# Nanobody substitutions against bacterial thioredoxin

The target is bacterial thioredoxin.

Target sequence: MANIIEANAATFDDLLTNDLPVVIDFWAPWCGPCRMLSPVVDEIAGELEGKIVVAKCNVDENQDLAMKYGVMSIPTIVMLKGGSEVMRSVGAVPKPKLKGDIEANL

Starting nanobody, numbered sequentially rather than by an antibody scheme: QLQLVESGGGLVQAGGSMRLSCAASRNIIDYILGWHRQAPGKQRELVAKIEGGRTIYADSVKGRFTISRDNTKNTVYLQMNSLKVEDTAVYYCFAYDIITYRLYWGQGTQVTVSS

All structures and effects described here come from computation, and none has been measured in an experiment.

## Design 1: D30→N and Y96→L

With D30→N in CDR1 and Y96→L in CDR3, predicted binding is much weaker than for the starting nanobody, which remains the template. Binder D30 has no steady target contact, whereas Y96 lies against target W30, P33 and I74 and hydrogen-bonds to the I74 backbone. The variant cannot be placed reliably on the target. Leucine lacks both ring and hydroxyl, making it the likelier cause.

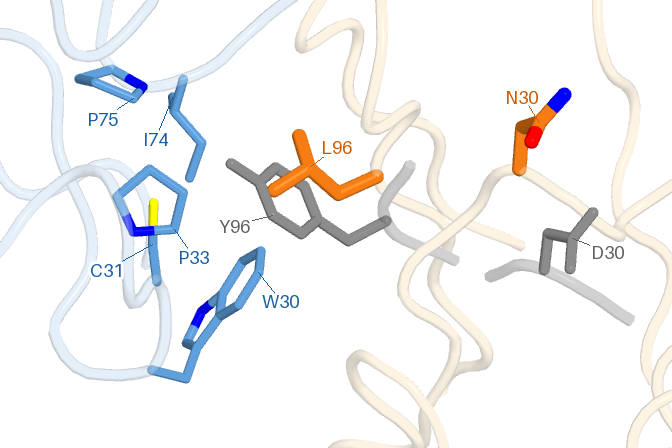
Y96→L and D30→N with target W30, P33 and I74, showing old side chains in gray, new ones in orange and target residues in blue. In every panel, a dashed line is a polar contact in that particular model; the text follows the consensus of the predictions, so the two can differ.

## Design 2: Y96→F and Y101→W

Pairing Y96→F with Y101→W gives a large predicted loss. In the template, binder Y101 rests on target P33, V90 and G91, and its backbone hydrogen-bonds to that of I74. Both positions stay aromatic, yet no dependable binding arrangement emerges. The missing hydroxyl at 96, the bulkier ring at 101 or both could be responsible.

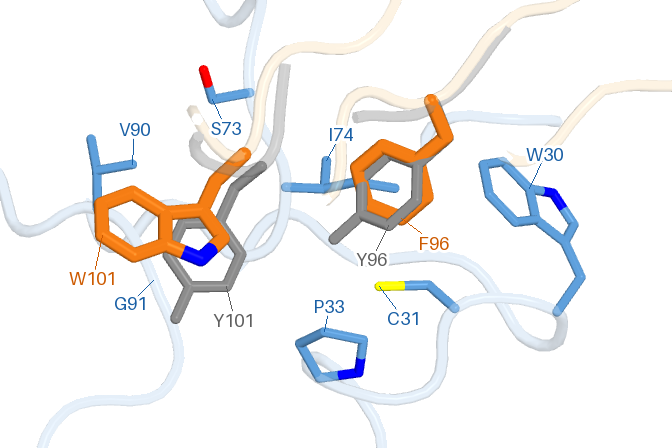
Y96→F and Y101→W laid onto the template's pose, with target W30, P33, I74 and V90.

## Design 3: Y101→D

The Y101→D variant is expected to be a much weaker binder. Its position on the target is uncertain, so new contacts cannot be read. A short, charged aspartate is probably a poor cover for the largely nonpolar patch at target P33, V90 and G91.

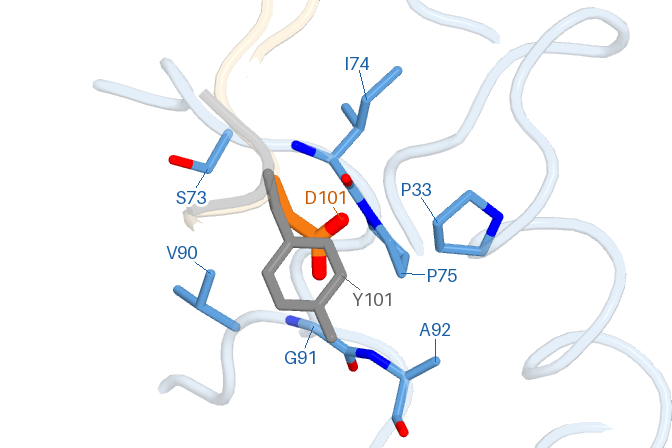
Y101→D laid onto the template's pose, with target P33, V90 and G91.

## Design 4: L103→I

Predicted binding is stronger with L103→I, and this design becomes the template. Like leucine, isoleucine touches target W30 and makes a backbone hydrogen bond with M72, but it also reaches I74. Branching closer to the backbone may fit this hydrophobic surface better. Elsewhere, binder Q38 gains a hydrogen bond to target Q63.

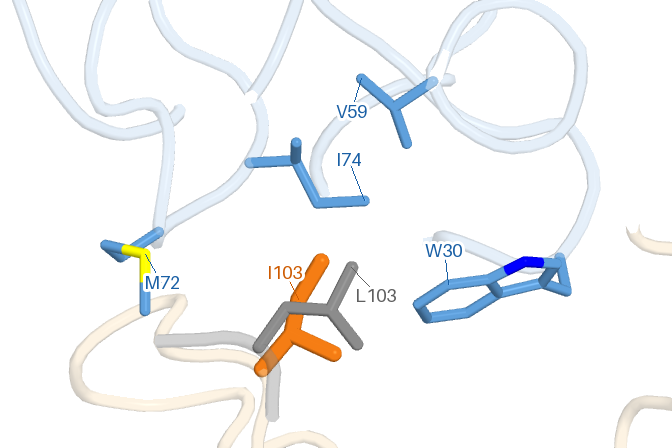
L103→I with target W30, V59, M72 and I74.

## Design 5: Y101→K and R102→V

A large predicted loss follows Y101→K with R102→V. The substitutions remove the ring that covers target P33, V90 and G91 and shorten the side chain lying against target M72. No reliable complex is modelled. Design 3 casts suspicion on position 101, though valine may contribute.

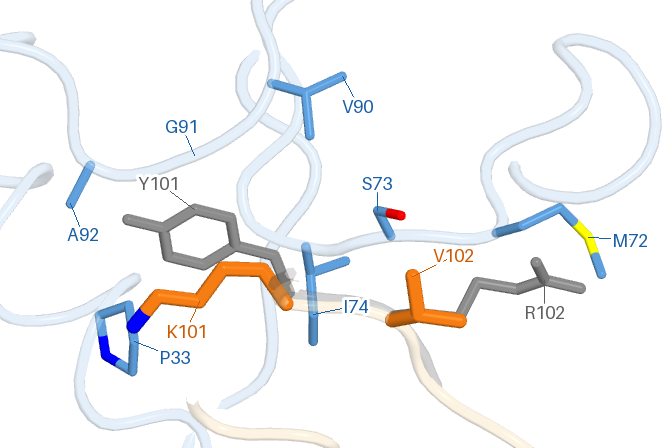
Y101→K and R102→V laid onto the template's pose, with target P33, M72 and V90.

## Design 6: D30→N and Y96→L

On the I103 template, D30→N with Y96→L again makes predicted binding much weaker. The nanobody has no well-defined placement, suggesting that the added contact from binder I103 to target I74 cannot make up for the ring and hydrogen bond of Y96.

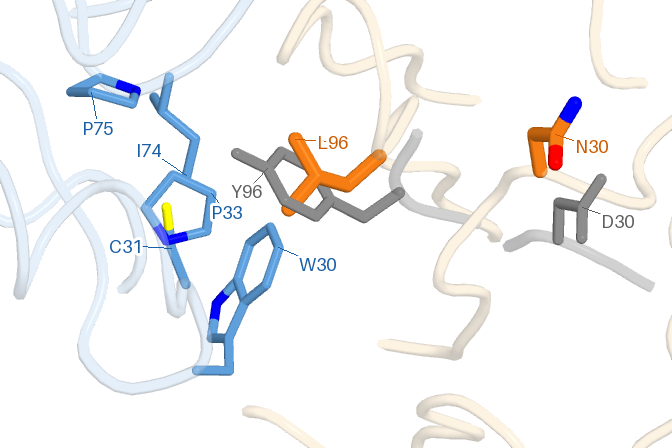
Y96→L and D30→N with target W30, C31, P33 and I74.

## Design 7: D30→N and I103→V

Combining D30→N with I103→V brings a predicted gain, and both substitutions enter the template. Valine, though smaller, keeps the contacts with target W30 and I74 and the backbone bond to M72. Binder N30, like the aspartate, has no lasting target contact. In the framework, R44 now lies against target D60 and forms a salt bridge with it, while H36 loses its hydrogen bond to that residue.

The new charge pair may help, but neither substitution can be credited alone. Since N30 is tolerated here, Y96→L looks more clearly responsible for designs 1 and 6.

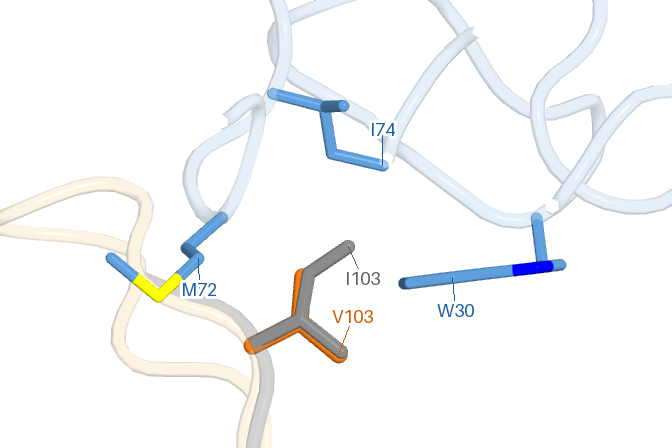
I103→V with target W30, M72 and I74.

## Design 8: Y101→N

Y101→N alone leaves predicted binding far weaker than the template's. The modelled complex is too uncertain to assign contacts. Asparagine is neutral, so the charge in design 3 is unlikely to be the whole explanation: both residues lack the broad ring that covers target P33 and G91.

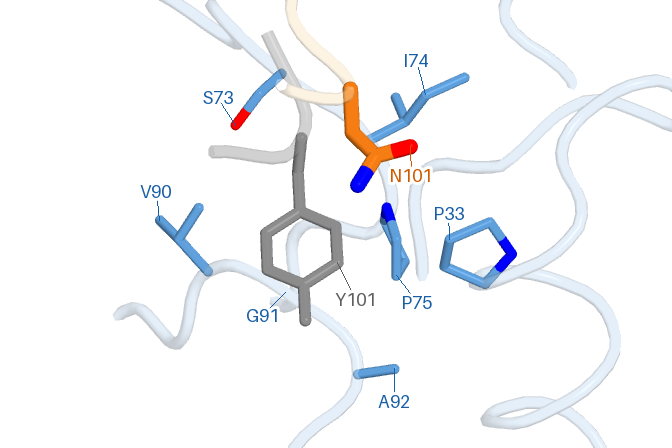
Y101→N with target P33, I74, V90 and G91.

## Design 9: Y101→T and R102→K

The design carrying Y101→T and R102→K is expected to be a far weaker binder. It finds no convincing position on the target. Lysine preserves a long, positive side chain where arginine meets target M72, so the more drastic change from tyrosine to threonine is the likelier cause.

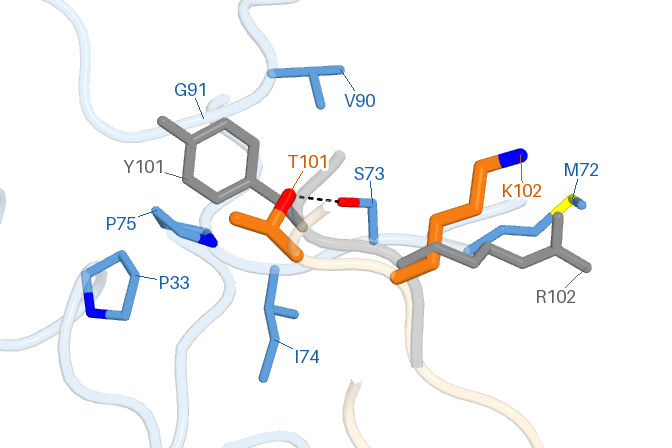
Y101→T and R102→K with target P33, M72, V90 and G91.

## Design 10: Y96→L and Y101→T

Together, Y96→L and Y101→T produce a large predicted loss. In this template, binder Y96 touches target W30, C31 and P33 and bonds to the I74 backbone, while Y101 also meets P33. With both rings gone, the placement is unreliable, consistent with these tyrosines anchoring CDR3 around the target's proline.

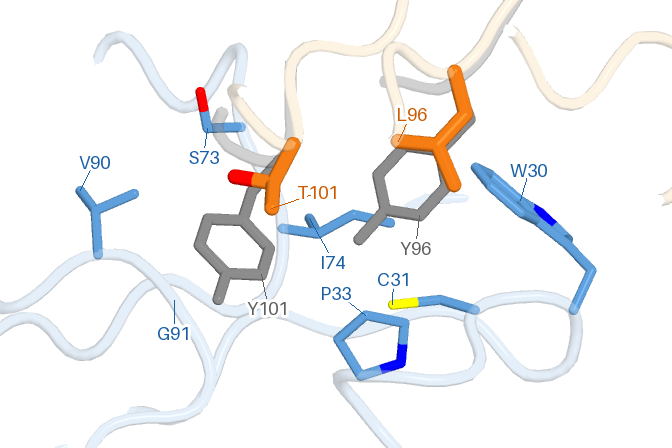
Y96→L and Y101→T laid onto the template's pose, with target W30, C31, P33 and I74.

## Design 11: F94→L and Y101→F

Predicted binding is essentially unchanged by F94→L with Y101→F, and the template is kept. Binder L94 touches target W30 as phenylalanine does. F101 retains target P33 and G91 and the backbone bond to I74, although the V90 contact lapses. Unless the substitutions offset each other, this suggests that the ring at 101 matters more than its hydroxyl, and that position 94 need not be aromatic.

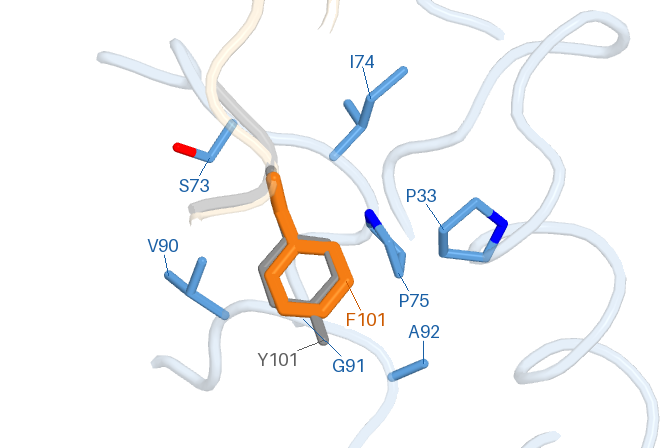
Y101→F with target P33, I74, V90 and G91.

## Design 12: L33→V and R102→Y

With L33→V and R102→Y, the nanobody is expected to be a stronger binder, and it becomes the template. Binder position 33, in CDR1, makes no steady target contact before or after. Y102 lies against target M72 as arginine does, and binder Y96 regains its packing against target I74. Aromatic rings often pair well with methionine, which may explain the gain, but an indirect effect of V33 cannot be excluded.

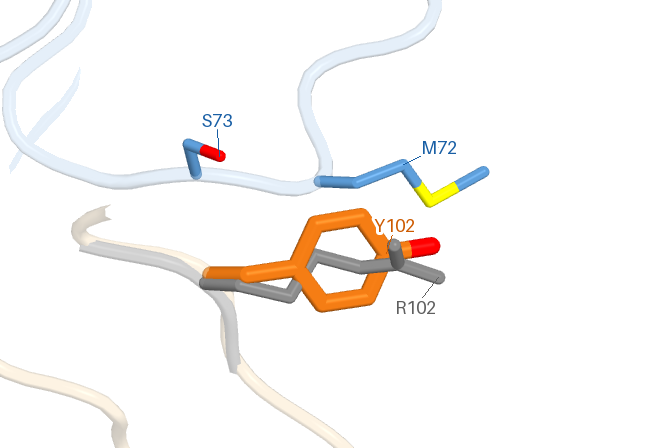
R102→Y with target M72 and S73.

## Design 13: T100→L and Y101→V

T100→L with Y101→V makes predicted binding much weaker. Binder T100 only grazes target S73 and V90 in the template, and the variant yields no trustworthy complex. Valine is nonpolar but probably too short to replace the ring at 101, though the larger residue at 100 may also interfere.

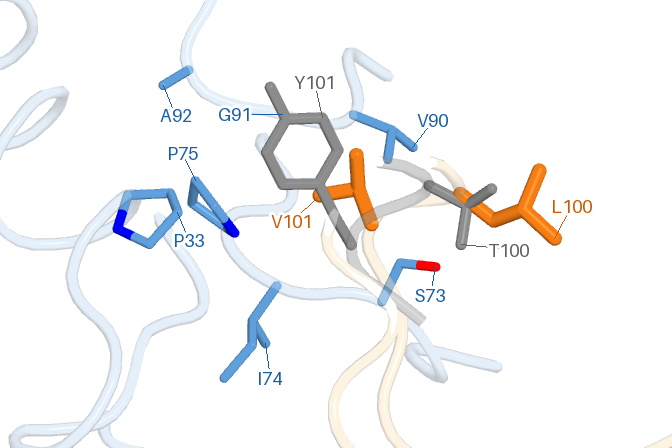
T100→L and Y101→V laid onto the template's pose, with target P33, S73 and V90.

## Design 14: K49→F and F94→M

The result of K49→F with F94→M is a predicted loss. Binder K49, in CDR2, hydrogen-bonds to the backbone of target W30, whereas phenylalanine only rests against that residue. M94 maintains its position's contact with W30. The bond from binder Q38 to target Q63 disappears, as does the contact of binder W105 with target W30.

A restored hydrogen bond from binder H36 to target D60 and a new salt bridge from binder E51 to target R35 apparently do not compensate. Losing the lysine's bond is a plausible cause, although the substitutions are not separated.

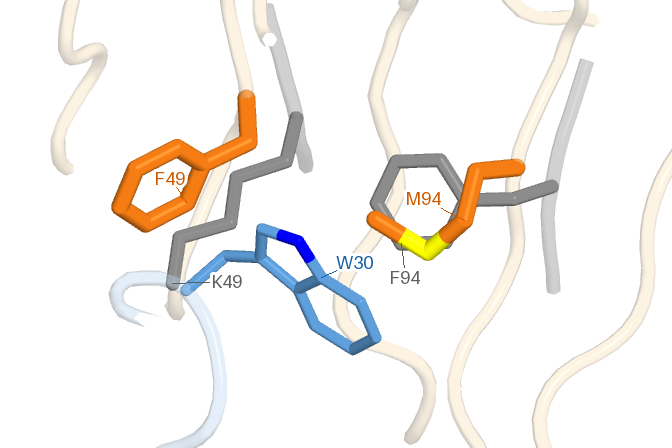
K49→F and F94→M with target W30.

## Design 15: Y101→T

On its own, Y101→T causes a large predicted loss. No binding arrangement is well supported, presumably because threonine cannot span target P33, V90 and G91. This substitution could therefore be enough to account for designs 9 and 10.

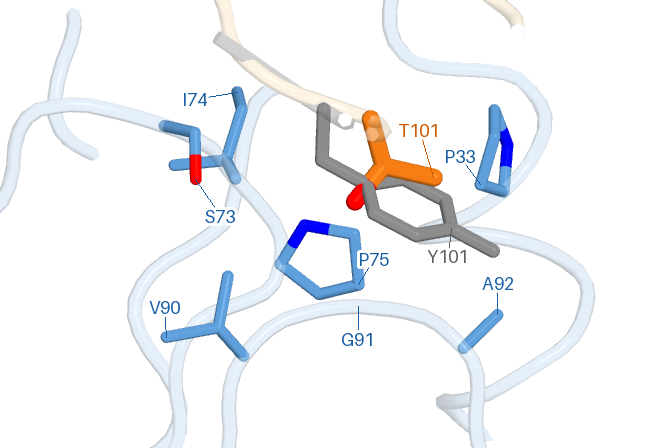
Y101→T with target P33, V90 and G91.

## Design 16: Y101→T and Y102→R

Predicted binding is far weaker when Y101→T is joined by Y102→R. Arginine, the starting residue beside target M72, returns, but the complex is as uncertain as with T101 alone. Any separate cost of removing the ring at 102 cannot be distinguished.

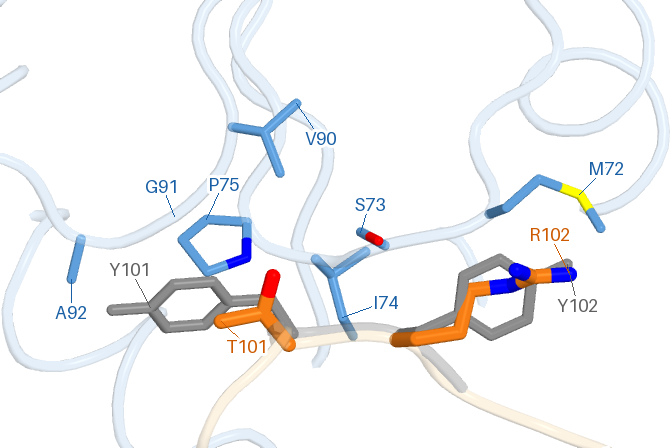
Y101→T and Y102→R with target M72, I74, V90 and G91.

## Design 17: K49→I and Y102→L

A nanobody with K49→I and Y102→L is expected to be a much weaker binder. I49 touches target W30 but loses the hydrogen bond to its backbone, while L102 contacts target M72 and now S73. As in design 14, binder Q38 loses its bond to target Q63, and binder W105 its contact with target W30. The shared pattern suggests that nonpolar contact cannot replace the lysine's bond, and the missing ring at 102 may add to the cost.

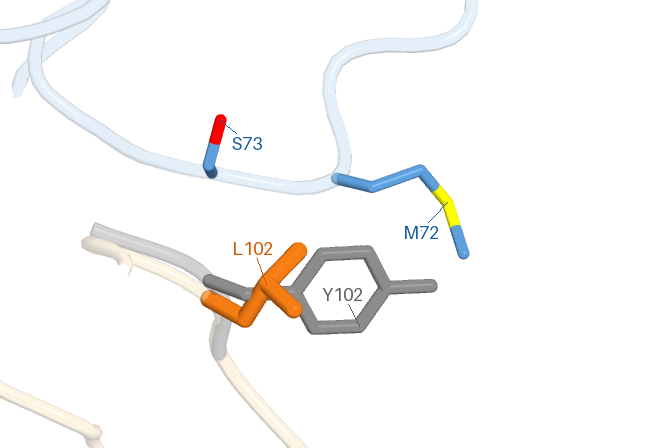
Y102→L with target M72 and S73.

## Design 18: Y96→D and T100→V

Introducing Y96→D and T100→V leads to a large predicted loss. The variant cannot be positioned with confidence. Binder T100 is peripheral, whereas Y96 sits among target W30, C31, P33 and I74. Aspartate would bring a charge into that nonpolar site and probably fall short of the I74 backbone, making it the main suspect.

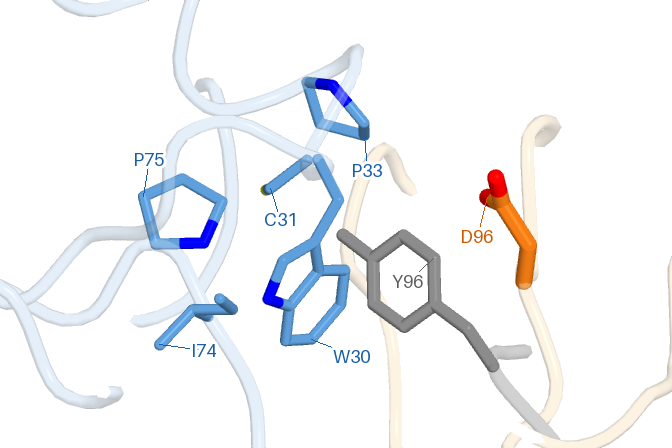
Y96→D with target W30, C31, P33 and I74.

## Design 19: F94→L and Y101→T

With F94→L and Y101→T, predicted binding is much weaker, and the template stands. Here the contacts can be read: L94 still meets target W30, and T101 keeps the backbone bond to target I74 but no longer covers P33, V90 or G91. Binder Y96 also loses its packing against target I74, and binder W105 against target W30. Design 11 tolerates the same L94 alongside F101, which points to the missing ring as the cause.

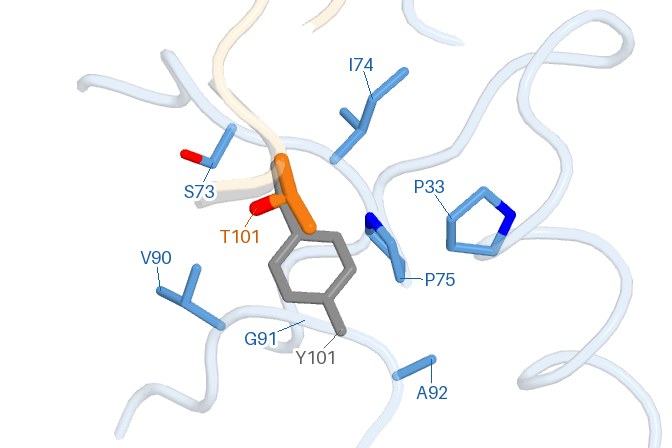
Y101→T with target P33, I74, V90 and G91.

## The resulting nanobody: D30→N, L33→V, R102→Y and L103→V

Design 12 is the best of the series, with predicted binding much stronger than that of the starting nanobody and a confidently modelled interface.

Final sequence: QLQLVESGGGLVQAGGSMRLSCAASRNIINYIVGWHRQAPGKQRELVAKIEGGRTIYADSVKGRFTISRDNTKNTVYLQMNSLKVEDTAVYYCFAYDIITYYVYWGQGTQVTVSS

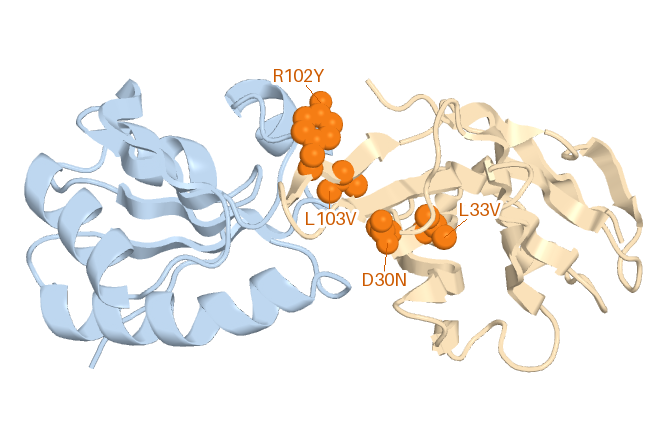
The whole final complex, with the target in pale blue, the binder in pale orange and side chains that differ from the start as orange spheres.

## What this target wants from a binder

The predictions favor a CDR3 that covers the nonpolar loops around target W30, P33 and I74 while hydrogen-bonding to their backbone. Binder positions 96 and 101 appear to carry the interface. Tyrosine at 96 supplies both a ring and a bond to the target I74 backbone. At 101, tyrosine is favored over target P33 and G91, and phenylalanine appears acceptable.

Next to these, the best design has tyrosine at 102 against target M72 and valine at 103 against target W30 and I74, where isoleucine is also favored over leucine. Phenylalanine or leucine seems to serve at 94. The favored polar contacts join binder K49 and H36 to target W30, binder R44 to target D60 and Q63, and binder Q38 to target Q63.

The predictions disfavor small or charged residues at 101, most clearly aspartate, asparagine and threonine. On the less direct evidence of paired substitutions, they also argue against replacing Y96, combining F96 with W101, or exchanging K49 for a hydrophobic residue.